Designing a nanobody against a response regulator receiver protein

The target is a response regulator receiver protein from the Terrabacteria group.

Target sequence: MNRKILIVDDEEDVRAIAKLGLEMAAGWNVLTASSGQEALKVAATHKPDVILLDMMMPDMDGRATLQQLKANPATKKIPVILLTAKLQQSDRESFTDMDVAAIFAKPFRPLKLAEQINEVLVAL

Starting nanobody, numbered sequentially rather than by an antibody scheme: QVQLVESGGGLVQPRGSLRLSCAASGFDIFFSGMSWYRQAPGKEREMVSTINSFRDLTNYSDSVKGRFTISRDNAKNTVYLHMNSLKPEDTAVYYCNARNWDEDPWGQGTQVTVSS

Computed backbone of the complex, before any changes:
């Protein structure tokens, strides 16, 4: 299955390795955004099947980006998967009200990422 | 440090029920995708059910859909497989598996035998 994925992360190396991993493992069409604001524009224009959204970005963080994605009729139905390094039990409450399909850990394993995303999408 | 321990297997009559448990230590299952697999004698290991991280979105193989239910208890750091309407073809060793950020640990397995 040929999926269109938007990866949103302010770190160039993270975007590059995630893109490479998804292309190598699954041959998916990968779009990238380096900021929350760019992500809103790319998502509205290209309508990806799923958005991988980093939580910690300067200016417009992942929570703010998610809120605007879900407020816009053009993008609100696109599933969002959060990327986070916050994996402690005390971090659970920060996520409970978010309209996301899943939470993935950072760092991630690039060649396993497509499999993990597909497991989420088929369960929707 | 990361460990998964399955339990709850046993011998059961056809159309019976069992609940399997998978107790996790060394990581928080809230942040992990969790799965049950099984392997019958002479067969390849096959996926039975999955539950994703954060939200309890589930998937099932066609052979168990409608009969088995995966669930989890984040407070006990434990994943369950509720098995109903058991058939002799469900006889297998059942394994749980996690999608941790740095590895995919497996448990040792628990034997389920459905008498014919």
């Amino acid at each position: 299955m040929n999926r269109k994925i938007l990866i949103v992360d302010d770190e160039e190396d993270v975007r590059a390795i995630a893109k490479l991993g998804l292309e190598m493992a699954a041959g998916w069409n990968v779009l990238t955004a380096s900021s929350g604001q760019e992500a809103l524009k790319v998502a509205a224009t290209h309508k990806p099947d799923v958005i991988l959204l980093d939580m910690m970005m300067p200016d417009m963080d992942g929570r703010a980006t998610l809120q605007q994605l879900k407020a816009n009729p053009a993008t609100k139905k696109i599933p969002v998967i959060l990327l986070t390094a916050k994996l402690q039990q005390s971090d659970r409450e920060s996520f409970t009200d978010m309209d996301v399909a899943a939470i993935f850990a950072k760092p991630f394993r690039p060649l396993k990422l497509a499999e993990q995303i597909n497991e989420v999408l088929v369960a929707l | 440090q990361v460990q998964l321990v399955e339990s709850g297997g046993g011998l059961v009559q056809p159309r019976g029920s069992l609940r399997l448990s998978c107790a996790a230590s060394g990581f928080d299952i809230f942040f992990s995708g969790m799965s049950w697999y099984r392997q019958a004698p002479g067969k390849e290991r096959e996926m039975v059910s999955t539950i994703n991280s954060f939200r309890d979105l589930t998937n099932y193989s066609d052979s168990v859909k409608g009969r088995f239910t995966i669930s989890r208890d984040n407070a006990k750091n434990t994943v369950y497989l509720h098995m109903n309407s058991l058939k002799p073809e469900d006889t297998a060793v059942y394994y749980c598996n996690a999608r941790n950020w740095d590895e995919d640990p497996w448990g040792q397995g628990t034997q389920v035998t459905v008498s014919s």

All structures and binding outcomes here are computer predictions, not measurements.

What would you expect from S53Q and D104K in the starting binder? In CDR2, S53 hydrogen bonds to the backbone of target I103, and in CDR3, D104 forms salt bridges with target R109 and K112. Expect weaker predicted binding. No reliable pose emerges, but a lysine facing two positive side chains would plausibly trade attraction for repulsion. The starting design remains the parent, the best so far and the basis for the next trial.

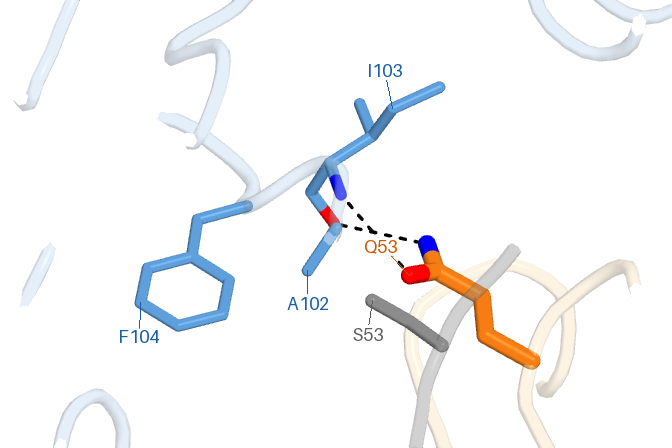
Position 53 in S53Q, near target A102, I103 and F104, with the old side chain gray, the new one orange and target residues blue. Dashes in these pictures mark polar contacts in a single prediction; the text counts only contacts that most of the models share.

If the binder carried L57R and N100D, would it bind more strongly? L57 in CDR2 rests against target L124, and the backbone of N100 in CDR3 hydrogen bonds to target R109. No, binding is predicted to weaken greatly, and the parent stays. The complex is too uncertain to read, though a charged arginine may be a poor partner for leucine.

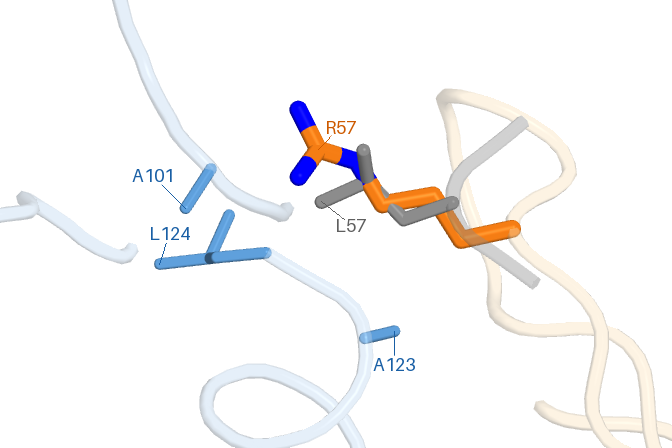
L57R beside target A101, A123 and L124.

Can S53V and E103W be regarded as beneficial? Binder S53 bonds to the target's I103 backbone, while E103 in CDR3 only grazes target R109. No, they are predicted to be inconsequential, and neither is kept. Neither new residue holds a steady contact, but binder F31 gains target Q88 and binder R55 bonds to the target's M98 backbone. The serine's hydrogen bond may be dispensable, or these gains may offset its loss.

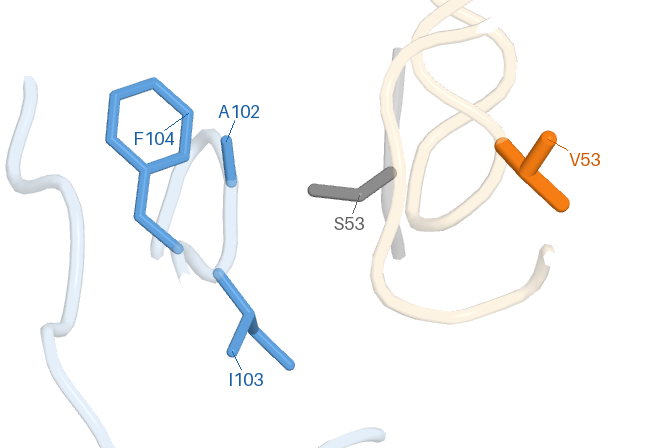
S53V beside target A102, I103 and F104.

Do R99P and W101Y, both in CDR3, damage the interface? R99 forms salt bridges with target E115 and E119, and W101 lies against target L87 and A105. Yes, modelled binding suffers, and the parent is retained. There is no dependable pose to inspect, but proline cannot make those salt bridges and may also bend the loop.

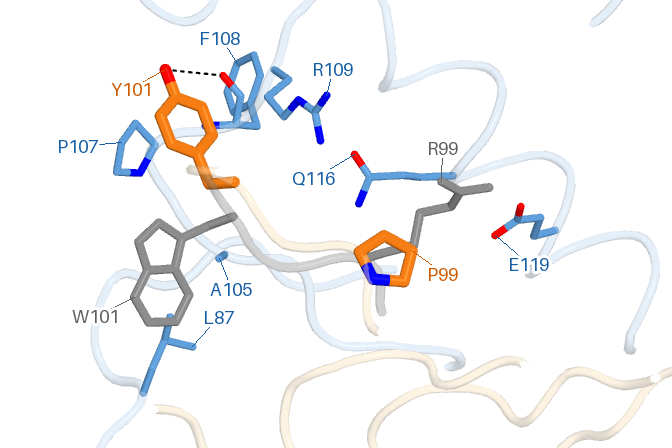
W101Y and R99P near target L87, A105, R109, Q116 and E119.

What would you expect from N52H and R99K? N52 in CDR2 hydrogen bonds to the backbone of target A101, and binder R99 pairs with target E115 and E119. Expect weaker predicted binding, so both are dropped. The binder cannot be placed with confidence. Lysine preserves the charge, so either arginine's shape matters or histidine fits poorly at 52, or both.

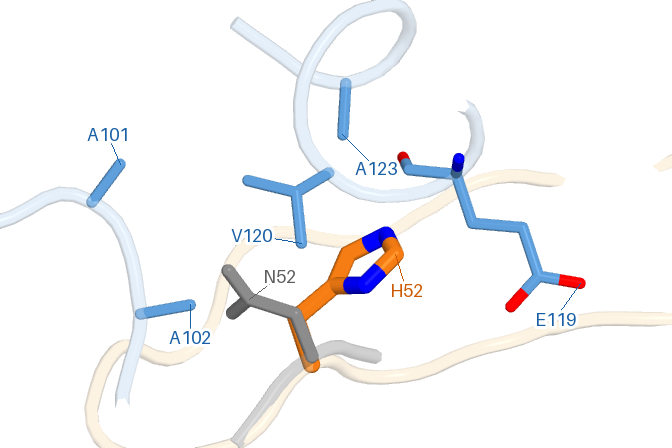
N52H near target A101, A102, E119 and V120.

Would the CDR2 substitutions R55K, T58V and N59F strengthen binding? R55 lies against target A101, while T58 and N59 merely brush target A123 and V122, respectively. No, predicted binding weakens instead, and the parent stands. With three changes and no settled pose, the cause is unclear.

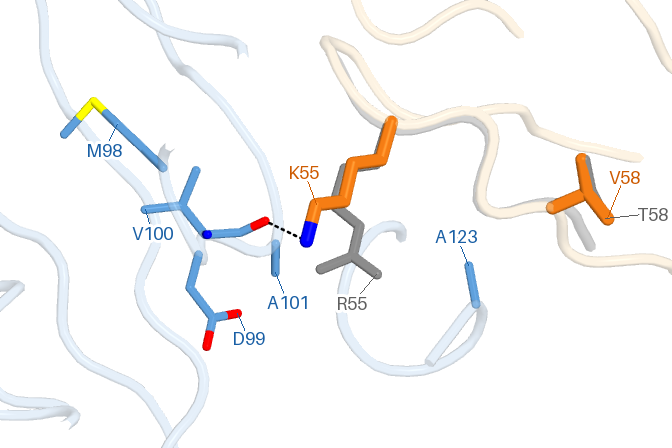
R55K and T58V near target D99, V100, A101 and A123.

Are F30S and D102E beneficial? F30 in CDR1 leans on target R92, and D102 in CDR3 has only glancing contact with target R109. No, they are predicted to be highly detrimental and are discarded. The pose is unresolved, but serine probably cannot replace the broad surface that an aromatic ring offers an arginine.

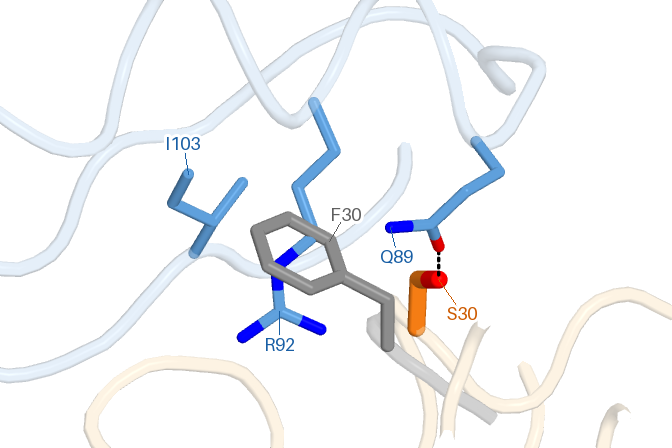
F30S near target Q89, R92 and I103.

Do F54L, N100Y and D104L harm the interface? F54 in CDR2 sits against target F95, V100, A102 and I103. The binder's N100 backbone bonds to target R109, and its D104 pairs with target R109 and K112. Yes, computed binding suffers, and the parent is unchanged. No clear pose results. Removing the acid at 104 is a plausible cause, though the other changes may contribute.

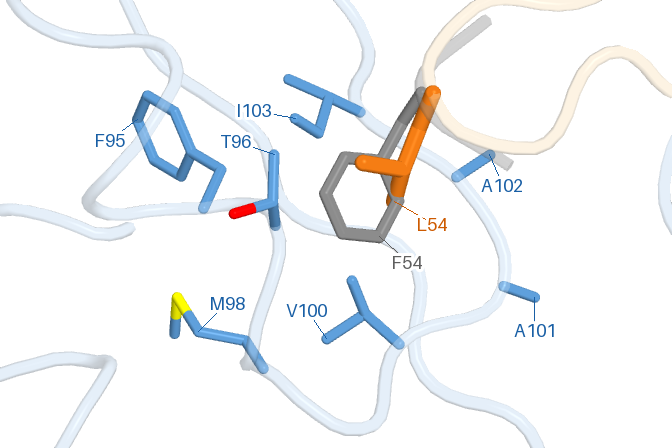
F54L near target F95, V100, A102 and I103.

What would you expect from R55K, W101G and D102L? Binder R55 contacts target A101, W101 covers target L87 and A105, and D102 scarcely reaches target R109. Expect stronger predicted binding, and this design becomes the parent. Binder K55 forms a salt bridge with target D99 and lies along target V100. The binder's G101 backbone bonds to target R109, and L102 settles on target P107. Binder F31 gains target D91, while the R99 bridge to target E115 and the N100 bond to target R109 disappear. The new charge pair and nonpolar contact may outweigh the lost tryptophan, although no single substitution can be credited.

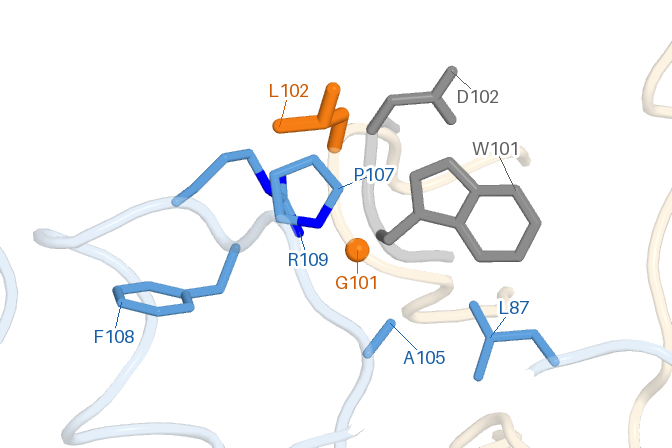
W101G and D102L near target L87, A105, P107 and R109.

If this parent carried F54L, R99K and D104A, would it bind more strongly? Binder F54 occupies the patch around target F95 and I103, R99 pairs with target E119, and D104 pairs with target R109. No, predicted binding falls sharply, and none is kept. No trustworthy pose is available, but alanine cannot form a salt bridge, and both other substitutions have already appeared in weaker designs.

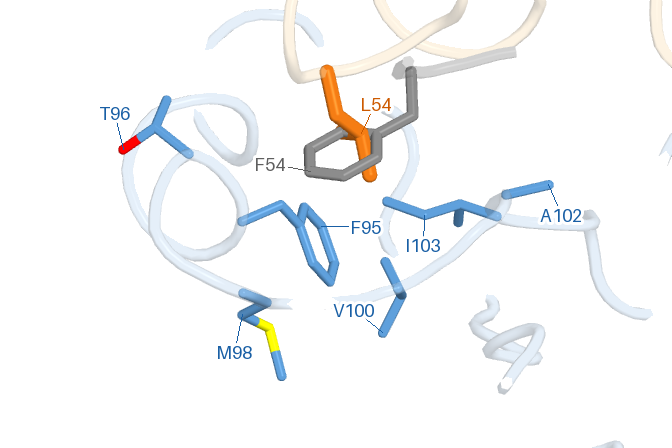
F54L near target F95, M98, V100 and I103.

Can N52L and F54P be regarded as beneficial? Binder N52 now rests on target V120, and F54 contacts target F95, V100, A102 and I103. Yes, the predicted benefit is large, and both are carried forward. Binder L52 lies against target E119 and V120, while P54 keeps three of the old partners but leaves F95. Binder F30 now reaches target F95 and I103, and binder T50 meets target E119. Binder S53 loses its earlier hydrogen bond to target I103, though their backbones bond to each other, and binder R99 packs less against E119. Leucine probably suits the nonpolar V120, and compact proline may make room for F30.

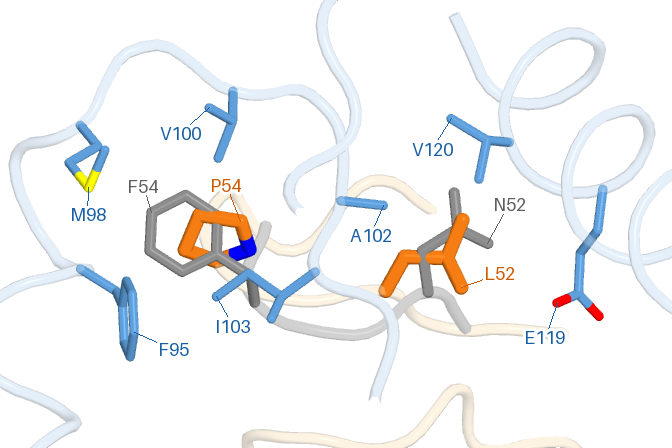
F54P and N52L near target F95, V100, I103, E119 and V120.

Do N100Y and D104E damage the interface? Binder N100 now only skims target A105, and D104 forms a salt bridge with target R109. No, they are predicted to benefit binding, and the pair enters the parent. Binder Y100 covers target L87 and A105, the surface once occupied by W101, and E104 pairs with both target R109 and K112. Binder L102 adds a backbone bond with target P107 and contact with R109, and binder R99 meets target Q116. The ring probably fills a vacancy, while the longer acid reaches both positive charges. N100Y was also in a weaker design, but one that retained W101 and lacked the acid at 104.

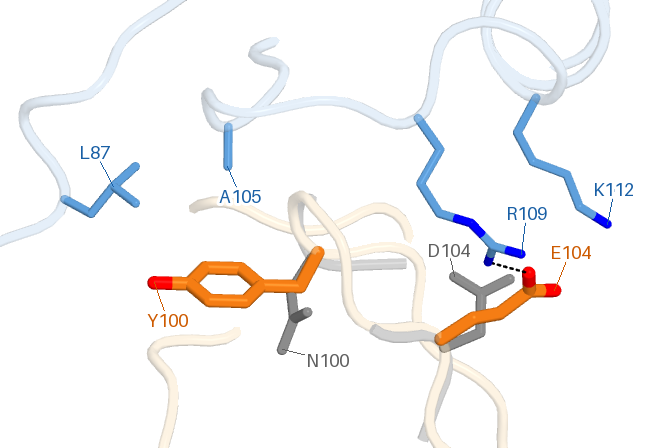
D104E and N100Y near target L87, A105, R109 and K112.

What would you expect from S53T and Y100F? Binder S53 shares a backbone hydrogen bond with target I103, and Y100 lies on target L87 and A105. Expect roughly unchanged predicted binding, so the parent stays. Both replacements keep these contacts, suggesting that the backbone does the work at 53 and that the ring matters more than its hydroxyl at 100.

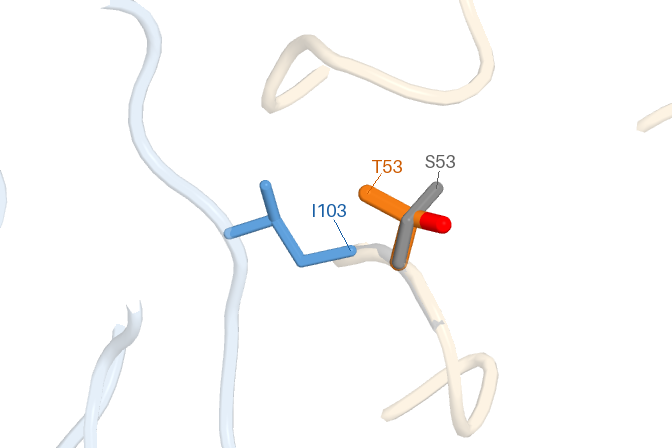
S53T beside target I103.

Would P54F and N59L strengthen binding? Binder P54 nestles against target V100, A102 and I103, and N59 touches target A123. No, modelled binding weakens, and both are set aside. Binder F54 regains target F95 but leaves A102, L59 spreads over target E119, V122 and A123, and binder S53 and K55 add hydrogen bonds to the target backbone. However, binder F30 loses target F95 and I103, and binder T50 loses target E119. This supports the idea that a large ring at 54 competes with F30, though N59L may share responsibility.

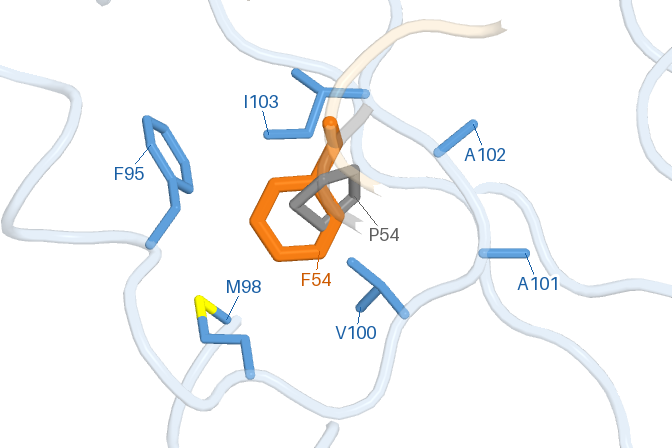
P54F near target F95, V100, A102 and I103.

Are K55D, R99D and L102D beneficial? Binder K55 pairs with target D99, binder R99 pairs with target E119, and L102 rests on target P107, F108 and R109. No, they are predicted to be very detrimental, and the parent stands. Binder D55 hardly contacts the target. The aspartate at binder 99 finds target R109 but also sits near the like charge of E119, and binder D102 keeps only target P107. Binder L52 also loses target E119. Reversing two matched charges and removing a nonpolar side chain probably explains the drop.

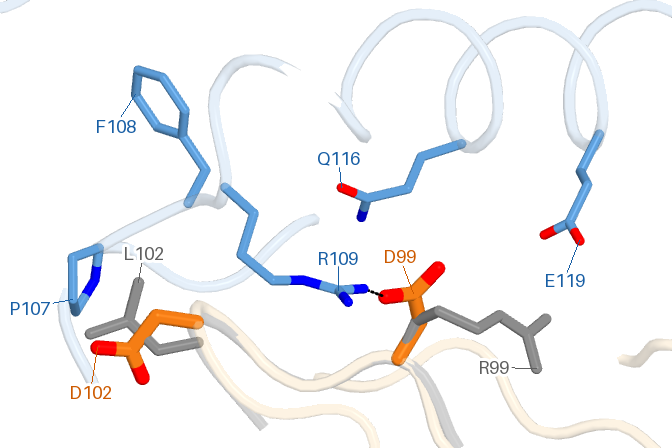
L102D and R99D near target P107, F108, R109, Q116 and E119.

Do F30V and T50L harm the interface? Binder F30 spans target R92, F95 and I103, and T50 in CDR2 touches target E119. Yes, predicted binding suffers, and neither is adopted. Binder V30 reaches only R92, while L50 keeps E119 and binder L52 loses it. Binder R99 regains target E115 and the L102 backbone bonds to target R109, evidently without making up the difference. Valine is probably too short to span the patch.

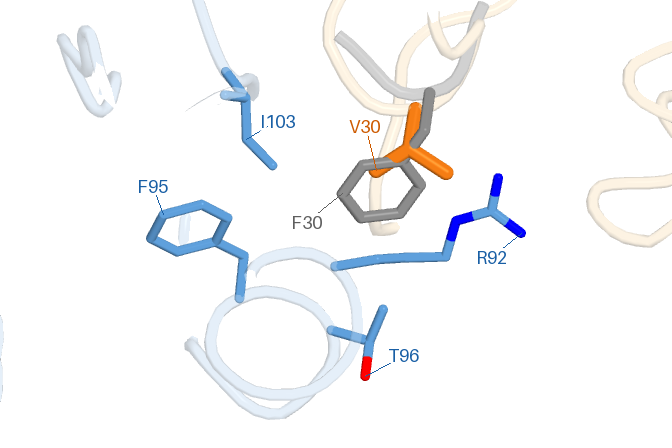
F30V near target R92, F95 and I103.

What would you expect from P54L, K55Y and G101Y? Binder P54 contacts target V100, A102 and I103, K55 pairs with target D99, and G101 lightly touches the target from A105 to R109. Expect much weaker predicted binding, so the parent remains. Binder L54 keeps only I103, and Y55 trades the salt bridge for a bond to the target's M98 backbone. Binder Y101 gains target L87, A105 and P107, but binder F30 loses target F95 and I103, and binder S53 exchanges its backbone-to-backbone bond with I103 for another hydrogen bond. Bulk at 54 again seems to displace F30, and the lost charge pair may add to the cost.

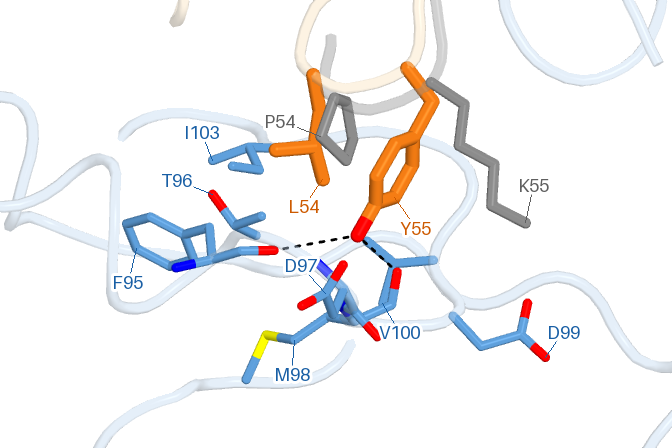
P54L and K55Y near target F95, M98, D99, V100 and I103.

If the binder carried F30M and S53D, would it bind more strongly? F30 covers target R92, F95 and I103, and S53 bonds backbone to backbone with I103. No, computed binding drops steeply, and both are rejected. Binder M30 keeps R92 and F95 but misses I103, and D53 loses the backbone bond. Binder F31 shifts from target R92 to I103, while framework N74 settles against R92. A charge may be poorly tolerated against this target strand, and methionine may fill the patch less well than a ring.

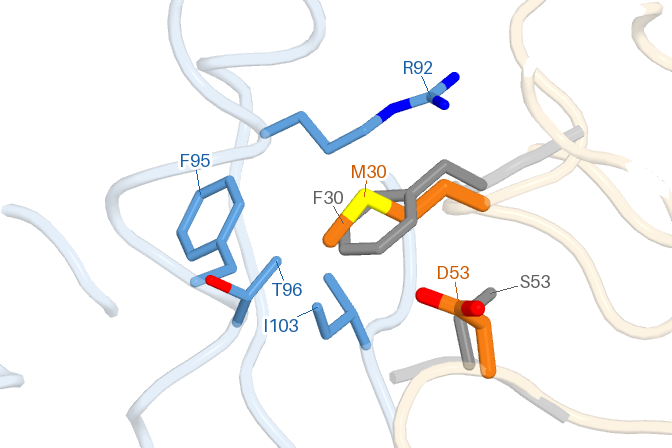
F30M and S53D near target R92, F95 and I103.

Can F31K, G101K and L102D be regarded as beneficial? F31 in CDR1 contacts target L87, D91, R92 and F95, binder G101 brushes the target near P107, and L102 lies on target P107, F108 and R109. No, the predicted harm is large, and the parent is kept. Binder K31 retains only L87, K101 lies against target A105, K106 and P107, and D102 retains only P107. Binder P54 gains target F95, but Y100 loses target L87 and A105. Charged side chains probably suit these largely nonpolar contacts poorly, and lysine at 101 may crowd out Y100.

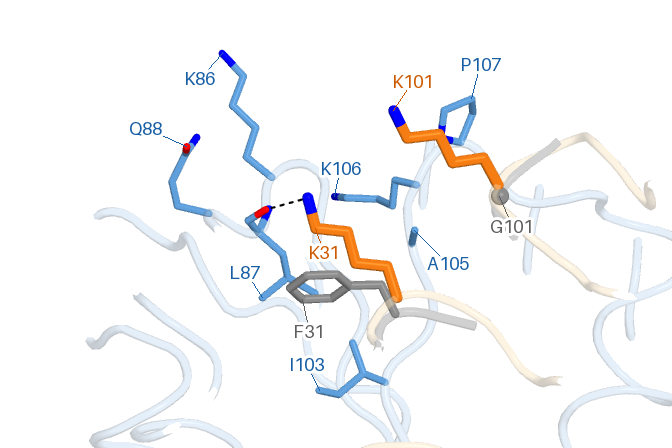
F31K and G101K near target L87, A105, K106 and P107.

The best design overall carries N52L, F54P, R55K, N100Y, W101G, D102L and D104E. It has a confidently modelled interface and is predicted to bind far better than the start.

Final sequence: QVQLVESGGGLVQPRGSLRLSCAASGFDIFFSGMSWYRQAPGKEREMVSTILSPKDLTNYSDSVKGRFTISRDNAKNTVYLHMNSLKPEDTAVYYCNARYGLEEPWGQGTQVTVSS

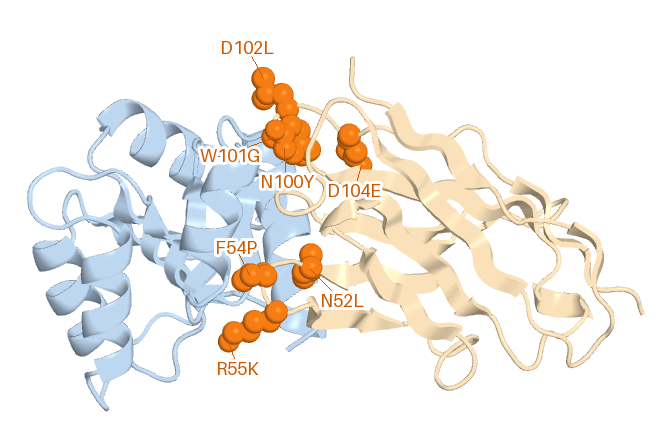
The whole final complex, with the target pale blue, the binder pale orange and side chains that differ from the start as orange spheres.

Because substitutions came in groups, the preferences at individual positions are inferences. The predictions favor aromatic rings at binder 30 and 31 over the target surface formed by L87, R92, F95 and I103. In CDR2, they favor leucine at 52 against target V120, serine or threonine at 53 with its backbone bonded to target I103, compact proline at 54, and leucine at 57 against target L124. In CDR3, they favor tyrosine or phenylalanine at 100 over target L87 and A105, glycine at 101, and leucine at 102 against target P107 and F108.

Around these contacts, the predictions favor matched charges: binder K55 with target D99, binder R99 with target E119, and binder E104 with target R109 and K112. Binder D28 also pairs with target R92, though it was never varied. The changes to avoid, by the same predictions, are reversing or removing the charges at 55, 99 and 104, replacing the rings at 30 and 31, placing charges at 31, 53, 57 or 102, and adding bulk at 54 or 101 that may displace a neighbor.